The target was a protein adenylyltransferase from Euryarchaeota, possibly a single domain of it: MLVSKEKIKKKIKEILAEKDEVIFAYLHGSFNEIYFRDVDIAVYVDENKVGDFLDYELKISAEIEKTVRLPVDVKVLNSAPLSFKYRAIKGELLISKNEEVRLRFIERVLMEYLDFKPIEEKIIEEILTV

The starting design was a 70-residue minibinder: GIEALIEEVKKVIDQVEGVQIKELLEFRLKEYKQEYADADGDPDKELKLLRKLKSLLRLAQMMEEEERSQ

Here is the predicted structure of the unmutated complex.
């Protein structure tokens, strides 16, 4: 059965749109290449609506696999390693239900990844450094 | 001034290629442009805004440089 990348993305977006706990999600990994074997998805969730992240990842991965009939690997962004967060936000945005939350997440990731200090903090740090 | 710094930030943002990063930088610039309008000449507010714009400029420059080193 042939399934185009656009059909796969559409099905994934529809599933994620129905998940109240999902705030935004990125598509990353090999799916953006000409040839791909699996679908890598990074989701940012409302932690008040999700229990154990590993259990959630396995459950939602299985649900999406059932629909798209390809291997699916869903990872929760909320507690992921910094390097993973950085690579995920450079991927393709699938869905966002709250742009302010998404953009603040990106900002936090960039600041941590670059070891960035705002100018006011830098000035204070230079004054107090012995 | 602030108006010149806003234009400088805008020019650097235009050089950033990453879609998600550019969206963030533009979001912050839009917020700071609104803060400038809302400050209505208040020197304390303008000083704080100048610092925010300089921080945004440096972040934009670092992201543009990171992209060039790829």
């Amino acid at each position: 059965m042939l399934v185009s990348k656009e059909k796969i993305k559409k099905k994934i977006k529809e599933i994620l749109a129905e998940k109240d706990e999902v705030i935004f999600a990125y598509l990353h990994g090999s799916f953006n290449e000409i040839y791909f074997r699996d679908v890598d998805i990074a989701v940012y969730v409302d932690e008040n609506k999700v229990g154990d992240f590993l259990d959630y990842e396995l459950k939602i991965s299985a649900e999406i696999e059932k629909t798209v009939r390809l291997p699916v690997d869903v990872k929760v962004l909320n507690s992921a390693p910094l390097s993973f967060k950085y690579r995920a936000i450079k991927g393709e945005l699938l869905i966002s239900k709250n742009e302010e939350v998404r953009l603040r997440f990106i900002e936090r990731v960039l600041m941590e990844y670059l070891d960035f200090k705002p100018i006011e903090e830098k000035i204070i740090e230079e004054i107090l450094t012995v | 001034g602030i108006e010149a710094l806003i234009e400088e930030v805008k020019k650097v943002i235009d050089q950033v290629e990453g879609v998600q990063i550019k969206e963030l930088l533009e979001f912050r610039l839009k917020e700071y442009k609104q803060e400038y309008a809302d400050a209505d000449g208040d020197p304390d507010k303008e000083l704080k805004l100048l610092r925010k714009l300089k921080s945004l400029l440096r972040l934009a420059q670092m992201m543009e440089e990171e992209e060039r080193s790829q």

The site was a mostly helical surface of the target. The binder's second helix lay along target Leu103, Ile106 and Leu110, a hydrophobic strip bordered by charged residues, and its third helix covered target Leu114, Phe116 and Ile119. Every structure and binding outcome here came from a computed prediction, not a measurement. All substitutions were in the binder, and each variant was built on and compared with the current lead, the best design up to that point.

## Variant 1: Gln20Asp/Glu23Ala

In the second helix, Gln20 rested on target Tyr26 and hydrogen-bonded to target Arg102. Binder Glu23 formed a salt bridge with the same arginine, close to the like-charged target Glu99. Substituting aspartate and alanine brought a large predicted loss. The binder could not be placed reliably, so its new contacts were unknown. Disturbing two partners of Arg102 at once was a plausible cause.

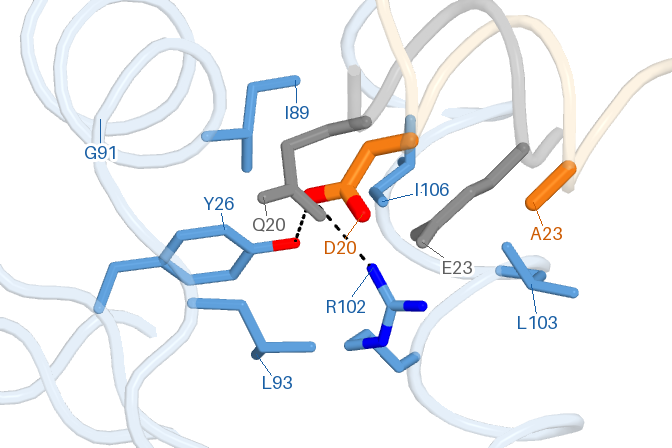
Gln20Asp/Glu23Ala near target Tyr26 and Arg102, with old side chains in gray, new ones in orange and target residues in blue. Here and below, any dashes link polar atoms that lie close in one sampled model; the discussion ignores those that don't recur across predictions.

## Variant 2: Gln20Phe/Glu23Asp

The same two partners of target Arg102 became an aromatic residue and a shorter acid. Computed binding went down sharply, leaving no dependable model of the complex. Phenylalanine lacks glutamine's hydrogen-bonding group, and aspartate may have fallen short of the arginine, but the two effects could not be separated.

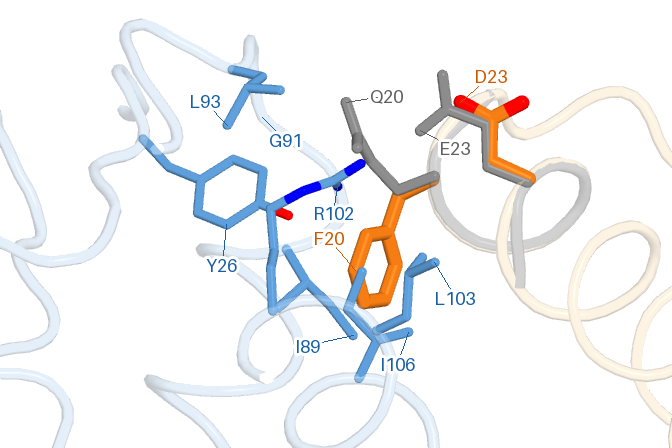
Gln20Phe/Glu23Asp laid onto the earlier design's pose, near target Tyr26, Ile89 and Arg102.

## Variant 3: Ser55Trp/Met62Tyr

In the third helix, Ser55 touched target Pro118 and hydrogen-bonded to the backbone of target Ile119, while Met62 lay against target Leu114 and Phe116. Making both aromatic was predicted to impair binding severely. The binder's position became uncertain, perhaps because rigid rings did not fit where a small serine and a flexible methionine had been.

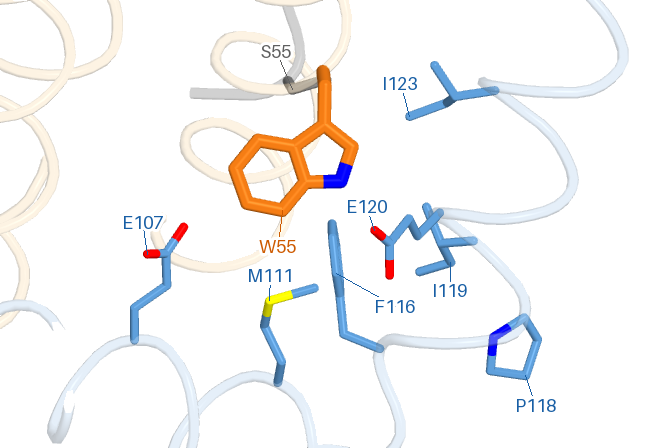
Ser55Trp beside target Phe116, Pro118 and Ile119.

## Variant 4: Leu24Ile/Glu66Tyr

Leu24, in the second helix, nestled among target Leu103, Ile106 and Glu107. Glu66, in the third, only grazed target Tyr86 and Tyr113. The pair of substitutions gave a predicted loss, with no trustworthy arrangement to inspect. Isoleucine branches close to the backbone and suits helices less well than leucine, though the new tyrosine could equally have been responsible.

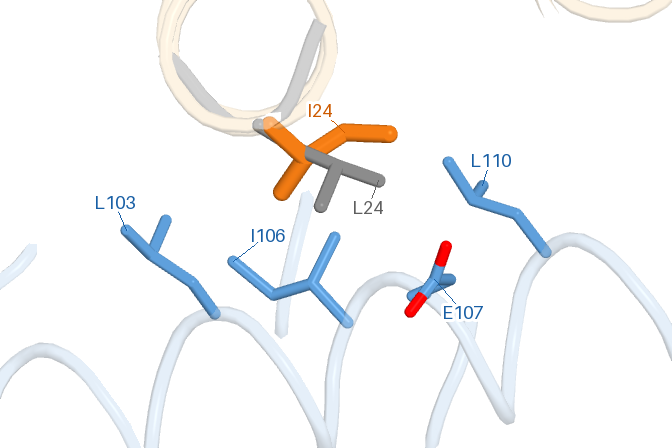
Leu24Ile laid onto the earlier design's pose, among target Leu103, Ile106, Glu107 and Leu110.

## Variant 5: Arg58Phe

Arg58, in the third helix, leaned on target Phe116. Phenylalanine in its place was predicted to destabilize the complex, and no clear binding mode emerged. An aromatic neighbor was apparently not enough to make a ring suitable here, possibly because the position was partly exposed to water.

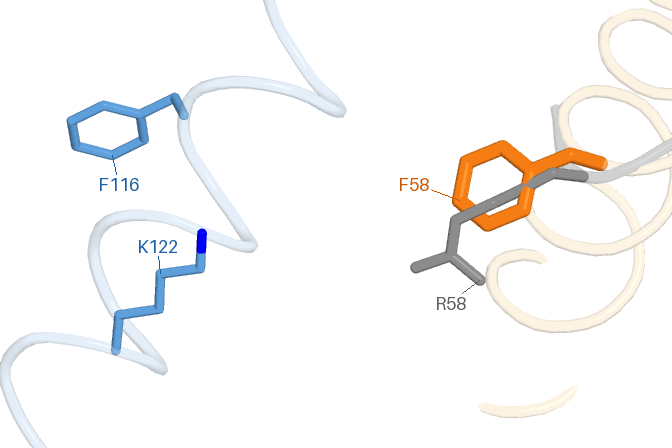
Arg58Phe with target Phe116 and Lys122.

## Variant 6: Glu31Lys/Arg51Lys

Glu31, in the second helix, had no consistent target contact, and Arg51, in the third, only brushed target Ile119 and Glu120. With lysine at both positions, computed binding fell steeply and the binder had no reliable placement. The sparse original contacts did not explain so large an effect. The starting design remained the current lead.

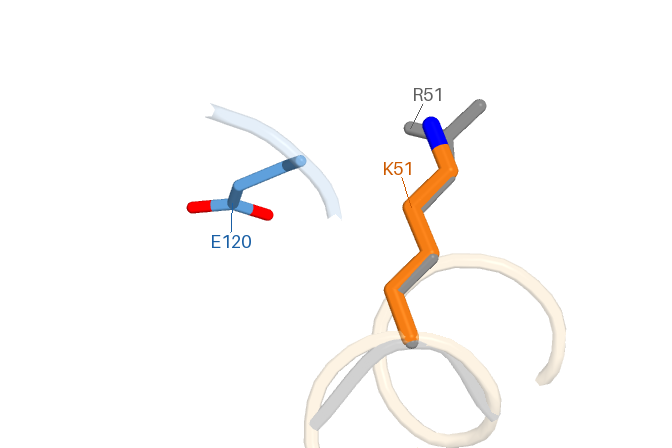
Arg51Lys laid onto the earlier design's pose, near target Glu120.

## Variant 7: Phe27Tyr

This substitution added a hydroxyl to a second-helix ring that sat against target Leu103. Predicted binding was essentially unchanged, and the variant was not kept. Tyrosine touched the same leucine, suggesting that the ring supplied the contact and the hydroxyl added little.

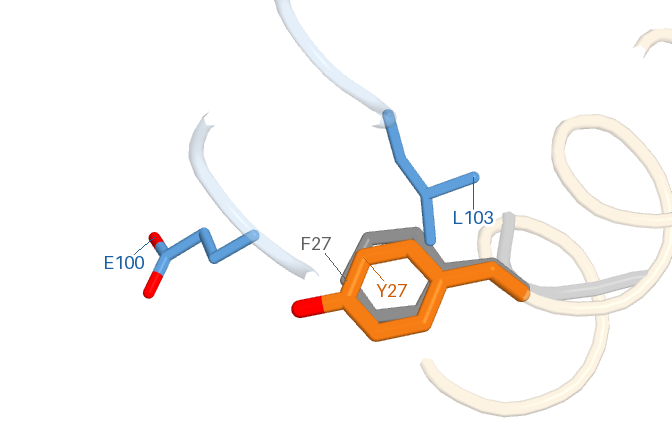
Phe27Tyr beside target Glu100 and Leu103.

## Variant 8: Leu25Phe

Leu25, in the second helix, made no lasting contact with the target. Phenylalanine there produced a large predicted gain, and this variant became the current lead.

The ring reached target Leu110, probably covering hydrophobic surface beyond leucine's reach. Elsewhere, binder Glu66 met target Leu114 and binder Gln70 hydrogen-bonded to target Lys90, while binder Ser55 and Met63 lost their packing against target Pro118 and Leu110, respectively. Some of the benefit may therefore have come from a shift in how the binder sat.

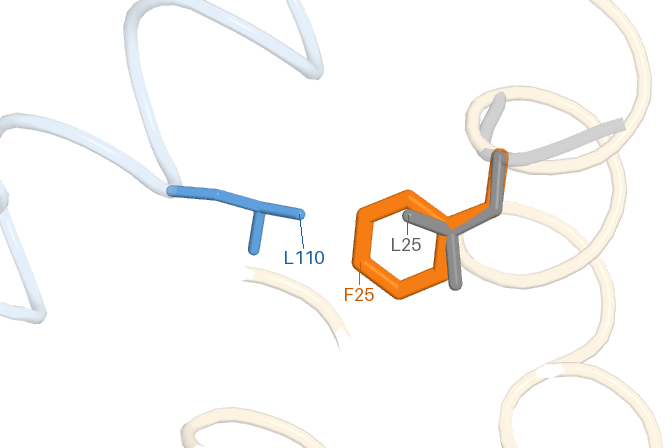
Leu25Phe next to target Leu110.

## Variant 9: Arg58Gln

In the current lead, Arg58 touched target Phe116, hydrogen-bonded to the backbone of target Lys117 and lay near the positive target Lys122. Glutamine left computed binding about level and was not carried forward. It kept the Phe116 contact, and binder Ser55 regained target Pro118. Relief of charge repulsion may have offset the lost hydrogen bond.

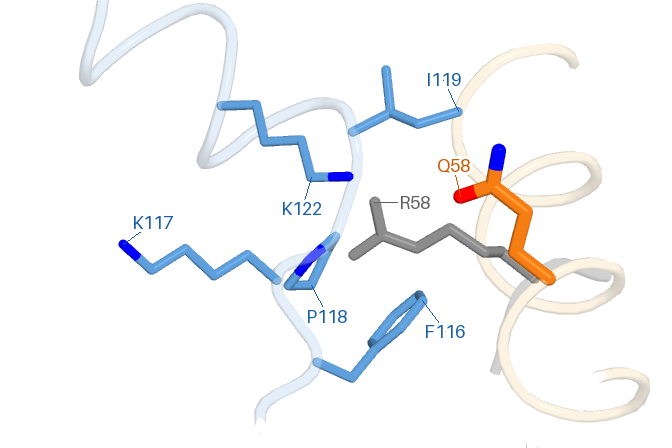
Arg58Gln near target Phe116, Lys117 and Lys122.

## Variant 10: Arg58Thr

The same arginine, with its contacts to target Phe116 and Lys117, was replaced by the much shorter threonine. No appreciable change in binding was predicted, so arginine stayed. Threonine still touched Phe116. Position 58 seemed to accept polar side chains of several lengths, unlike the phenylalanine tried on the starting design.

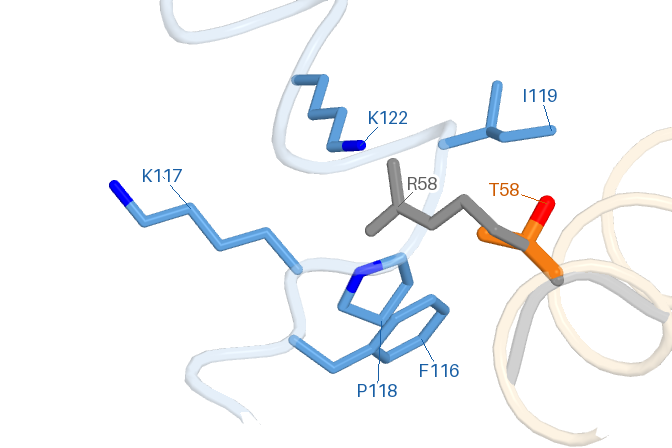
Arg58Thr near target Phe116, Lys117 and Lys122.

## Variant 11: Gln20Lys

Gln20 now lay against target Tyr26 and Ile89 and still hydrogen-bonded to target Arg102. Lysine was predicted to impair binding and was set aside.

It made only glancing contact with target Lys90, Gly91 and Glu92. The third helix picked up contacts with target Ile123 and Ile127, but binder Ser55 and Gln70 lost their hydrogen bonds to the target. A positive side chain that cannot accept a hydrogen bond was probably a poor partner for Arg102.

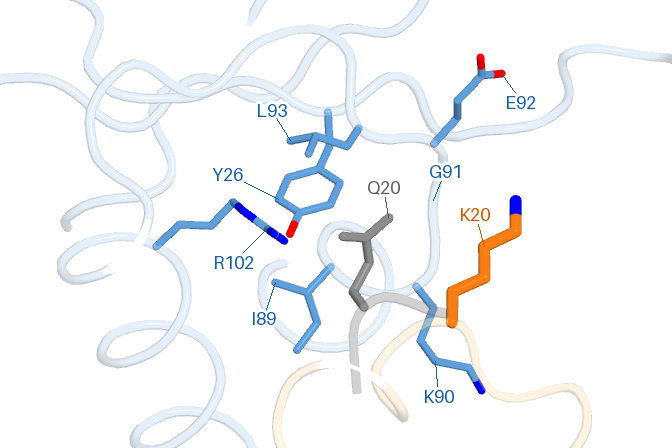
Gln20Lys among target Tyr26, Lys90, Gly91, Glu92 and Arg102.

## Variant 12: Gln20Asn

This substitution shortened the amide side chain that contacted target Tyr26, Ile89 and Arg102 by one methylene group. Computed binding went up markedly, making this the current lead.

Asn20 kept the Tyr26 contact and the hydrogen bond to Arg102, and added hydrogen bonds to the target backbone at Ile89 and Gly91. The shorter chain likely held the amide where it could both donate and accept, with less flexibility to lose on binding.

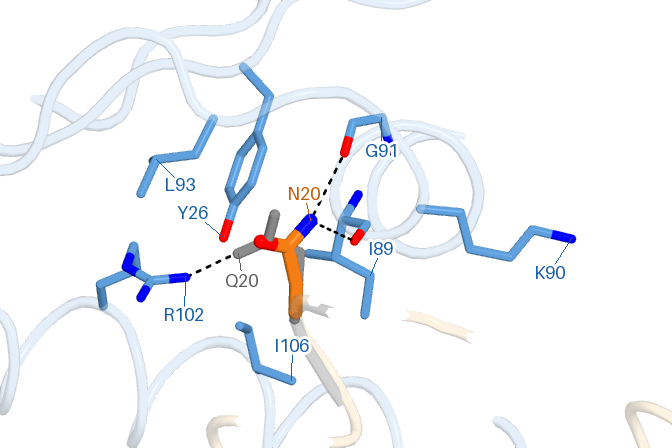
Gln20Asn among target Tyr26, Ile89, Gly91 and Arg102.

## Variant 13: Leu24Met/Arg51Ile

Leu24 sat against target Leu103, Ile106 and Glu107, whereas Arg51 scarcely reached target Ile119 and Glu120. Together, the substitutions were predicted to stabilize the complex, and both entered the current lead.

Met24 kept leucine's three partners, and Ile51 settled against target Ile124 and Ile127. Binder Phe27 and Arg28 added packing with target Glu100 and Glu107, respectively, although binder Glu31 neared the like-charged Glu100 and binder Ser55 lost its hydrogen bond. The new hydrophobic contacts at position 51 offered a likely explanation, but methionine's flexibility could also have helped, and neither substitution was tried alone.

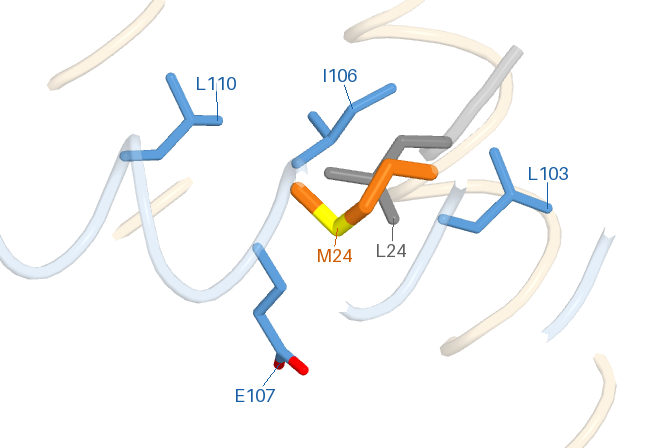
Leu24Met among target Leu103, Ile106, Glu107 and Leu110.

## Variant 14: Asn20Trp/Glu66Val

Asn20 touched target Tyr26 and hydrogen-bonded to target Ile89, Gly91 and Arg102, while Glu66 rested on target Leu114. Replacing both caused a large predicted loss, and the current lead stood.

Trp20 spread across target Tyr86, Ile89, Lys90, Ile106 and Leu110 but made none of those hydrogen bonds. Val66 hardly reached the target, and binder Phe25 lost Leu110. Broader packing apparently could not make up for these losses, though each substitution's share was unknown.

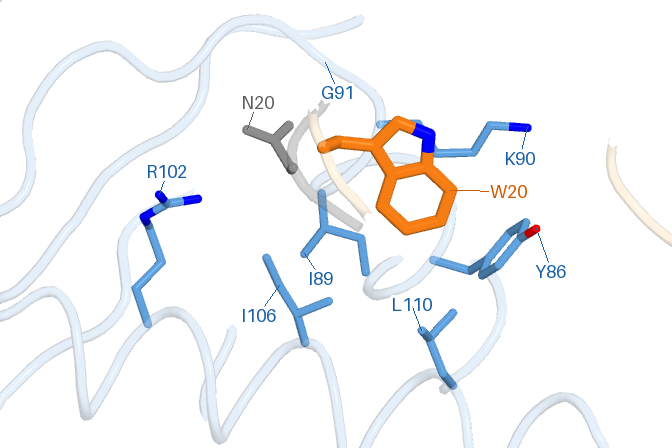
Asn20Trp among target Tyr86, Ile89, Lys90, Ile106 and Leu110.

## Variant 15: Leu59Glu

Leu59, in the third helix, lay against target Met111 and Phe116. With glutamate there, computed binding went down, so leucine was retained. Glu59 kept Phe116 but lost Met111. Binder Phe25 and Leu47 also parted from target Leu110 and Leu128, while binder Lys54 and Arg58 gained contacts. The likely cost was pulling a charge out of water onto a nonpolar patch.

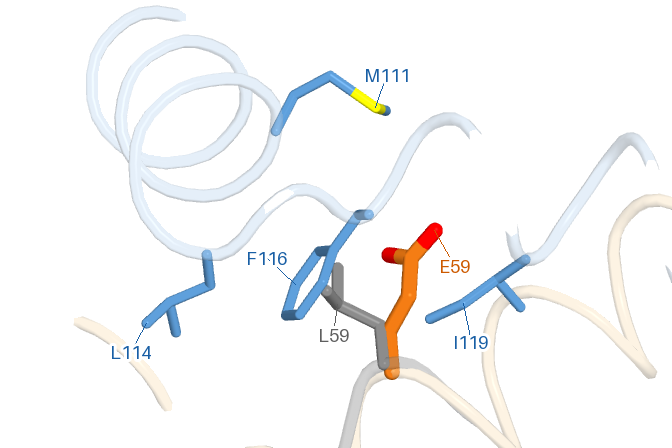
Leu59Glu beside target Met111, Leu114 and Phe116.

## Variant 16: Arg28Glu

Arg28, in the second helix, formed a salt bridge with target Glu107 while lying near target Arg104. Reversing its charge made little difference to predicted binding and was not adopted. Glu28 bridged to Arg104 and sat against Glu107, so one attraction and one repulsion appeared to have been traded for another such pair.

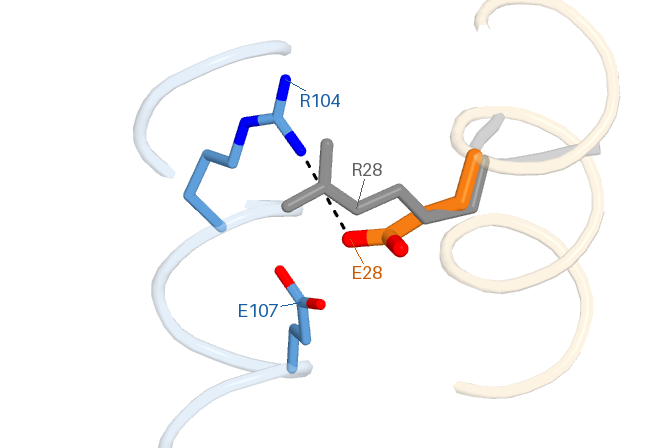
Arg28Glu with target Arg104 and Glu107.

## Variant 17: Gln70Asp

Gln70, in the loop ending the binder, hydrogen-bonded to target Lys90. Computed binding held steady with aspartate, and the current lead was kept. Asp70 formed a salt bridge with Lys90, while binder Leu47 lost target Leu128. At a chain end, probably mobile and exposed, the salt bridge may have been worth little more than the hydrogen bond.

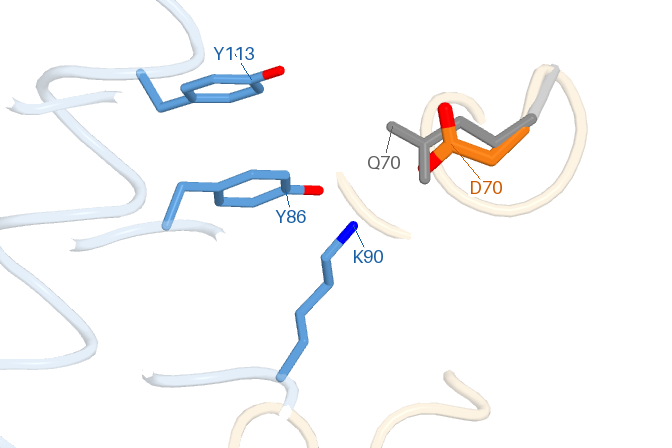
Gln70Asp near target Tyr86, Lys90 and Tyr113.

## The final design

The best design overall was variant 13, which carried Gln20Asn/Leu24Met/Leu25Phe/Arg51Ile and showed a large predicted gain over the start.

Its sequence was: GIEALIEEVKKVIDQVEGVNIKEMFEFRLKEYKQEYADADGDPDKELKLLIKLKSLLRLAQMMEEEERSQ

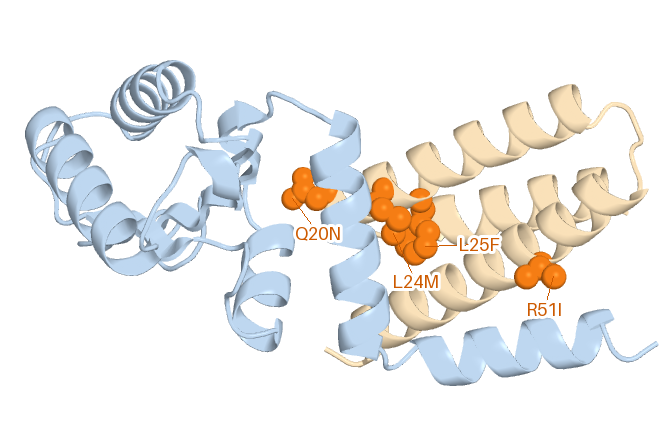
The whole final complex, with the target in pale blue, the binder in pale orange and side chains that differ from the start as orange spheres.

## What this target wants from a binder

The predictions favored a short, neutral amide at binder position 20, bonded to target Arg102 and the backbone of Ile89 and Gly91, and a phenylalanine at 25 reaching target Leu110. Methionine at 24, against target Leu103 and Ile106, and isoleucine at 51, against target Ile124 and Ile127, were favored as a pair. Nonpolar side chains at 59 and 62 covered the target's Met111, Leu114 and Phe116. There was more freedom elsewhere: phenylalanine or tyrosine at 27, either charge at 28, several polar residues at 58, and an amide or acid at 70.

The predictions argued against lysine at 20, phenylalanine at 58 and glutamate at 59. They also disfavored aspartate or large rings at 20, aromatics at 55 and 62, isoleucine at 24 with tyrosine at 66, and lysines at 31 and 51, although those warnings rested on paired substitutions only.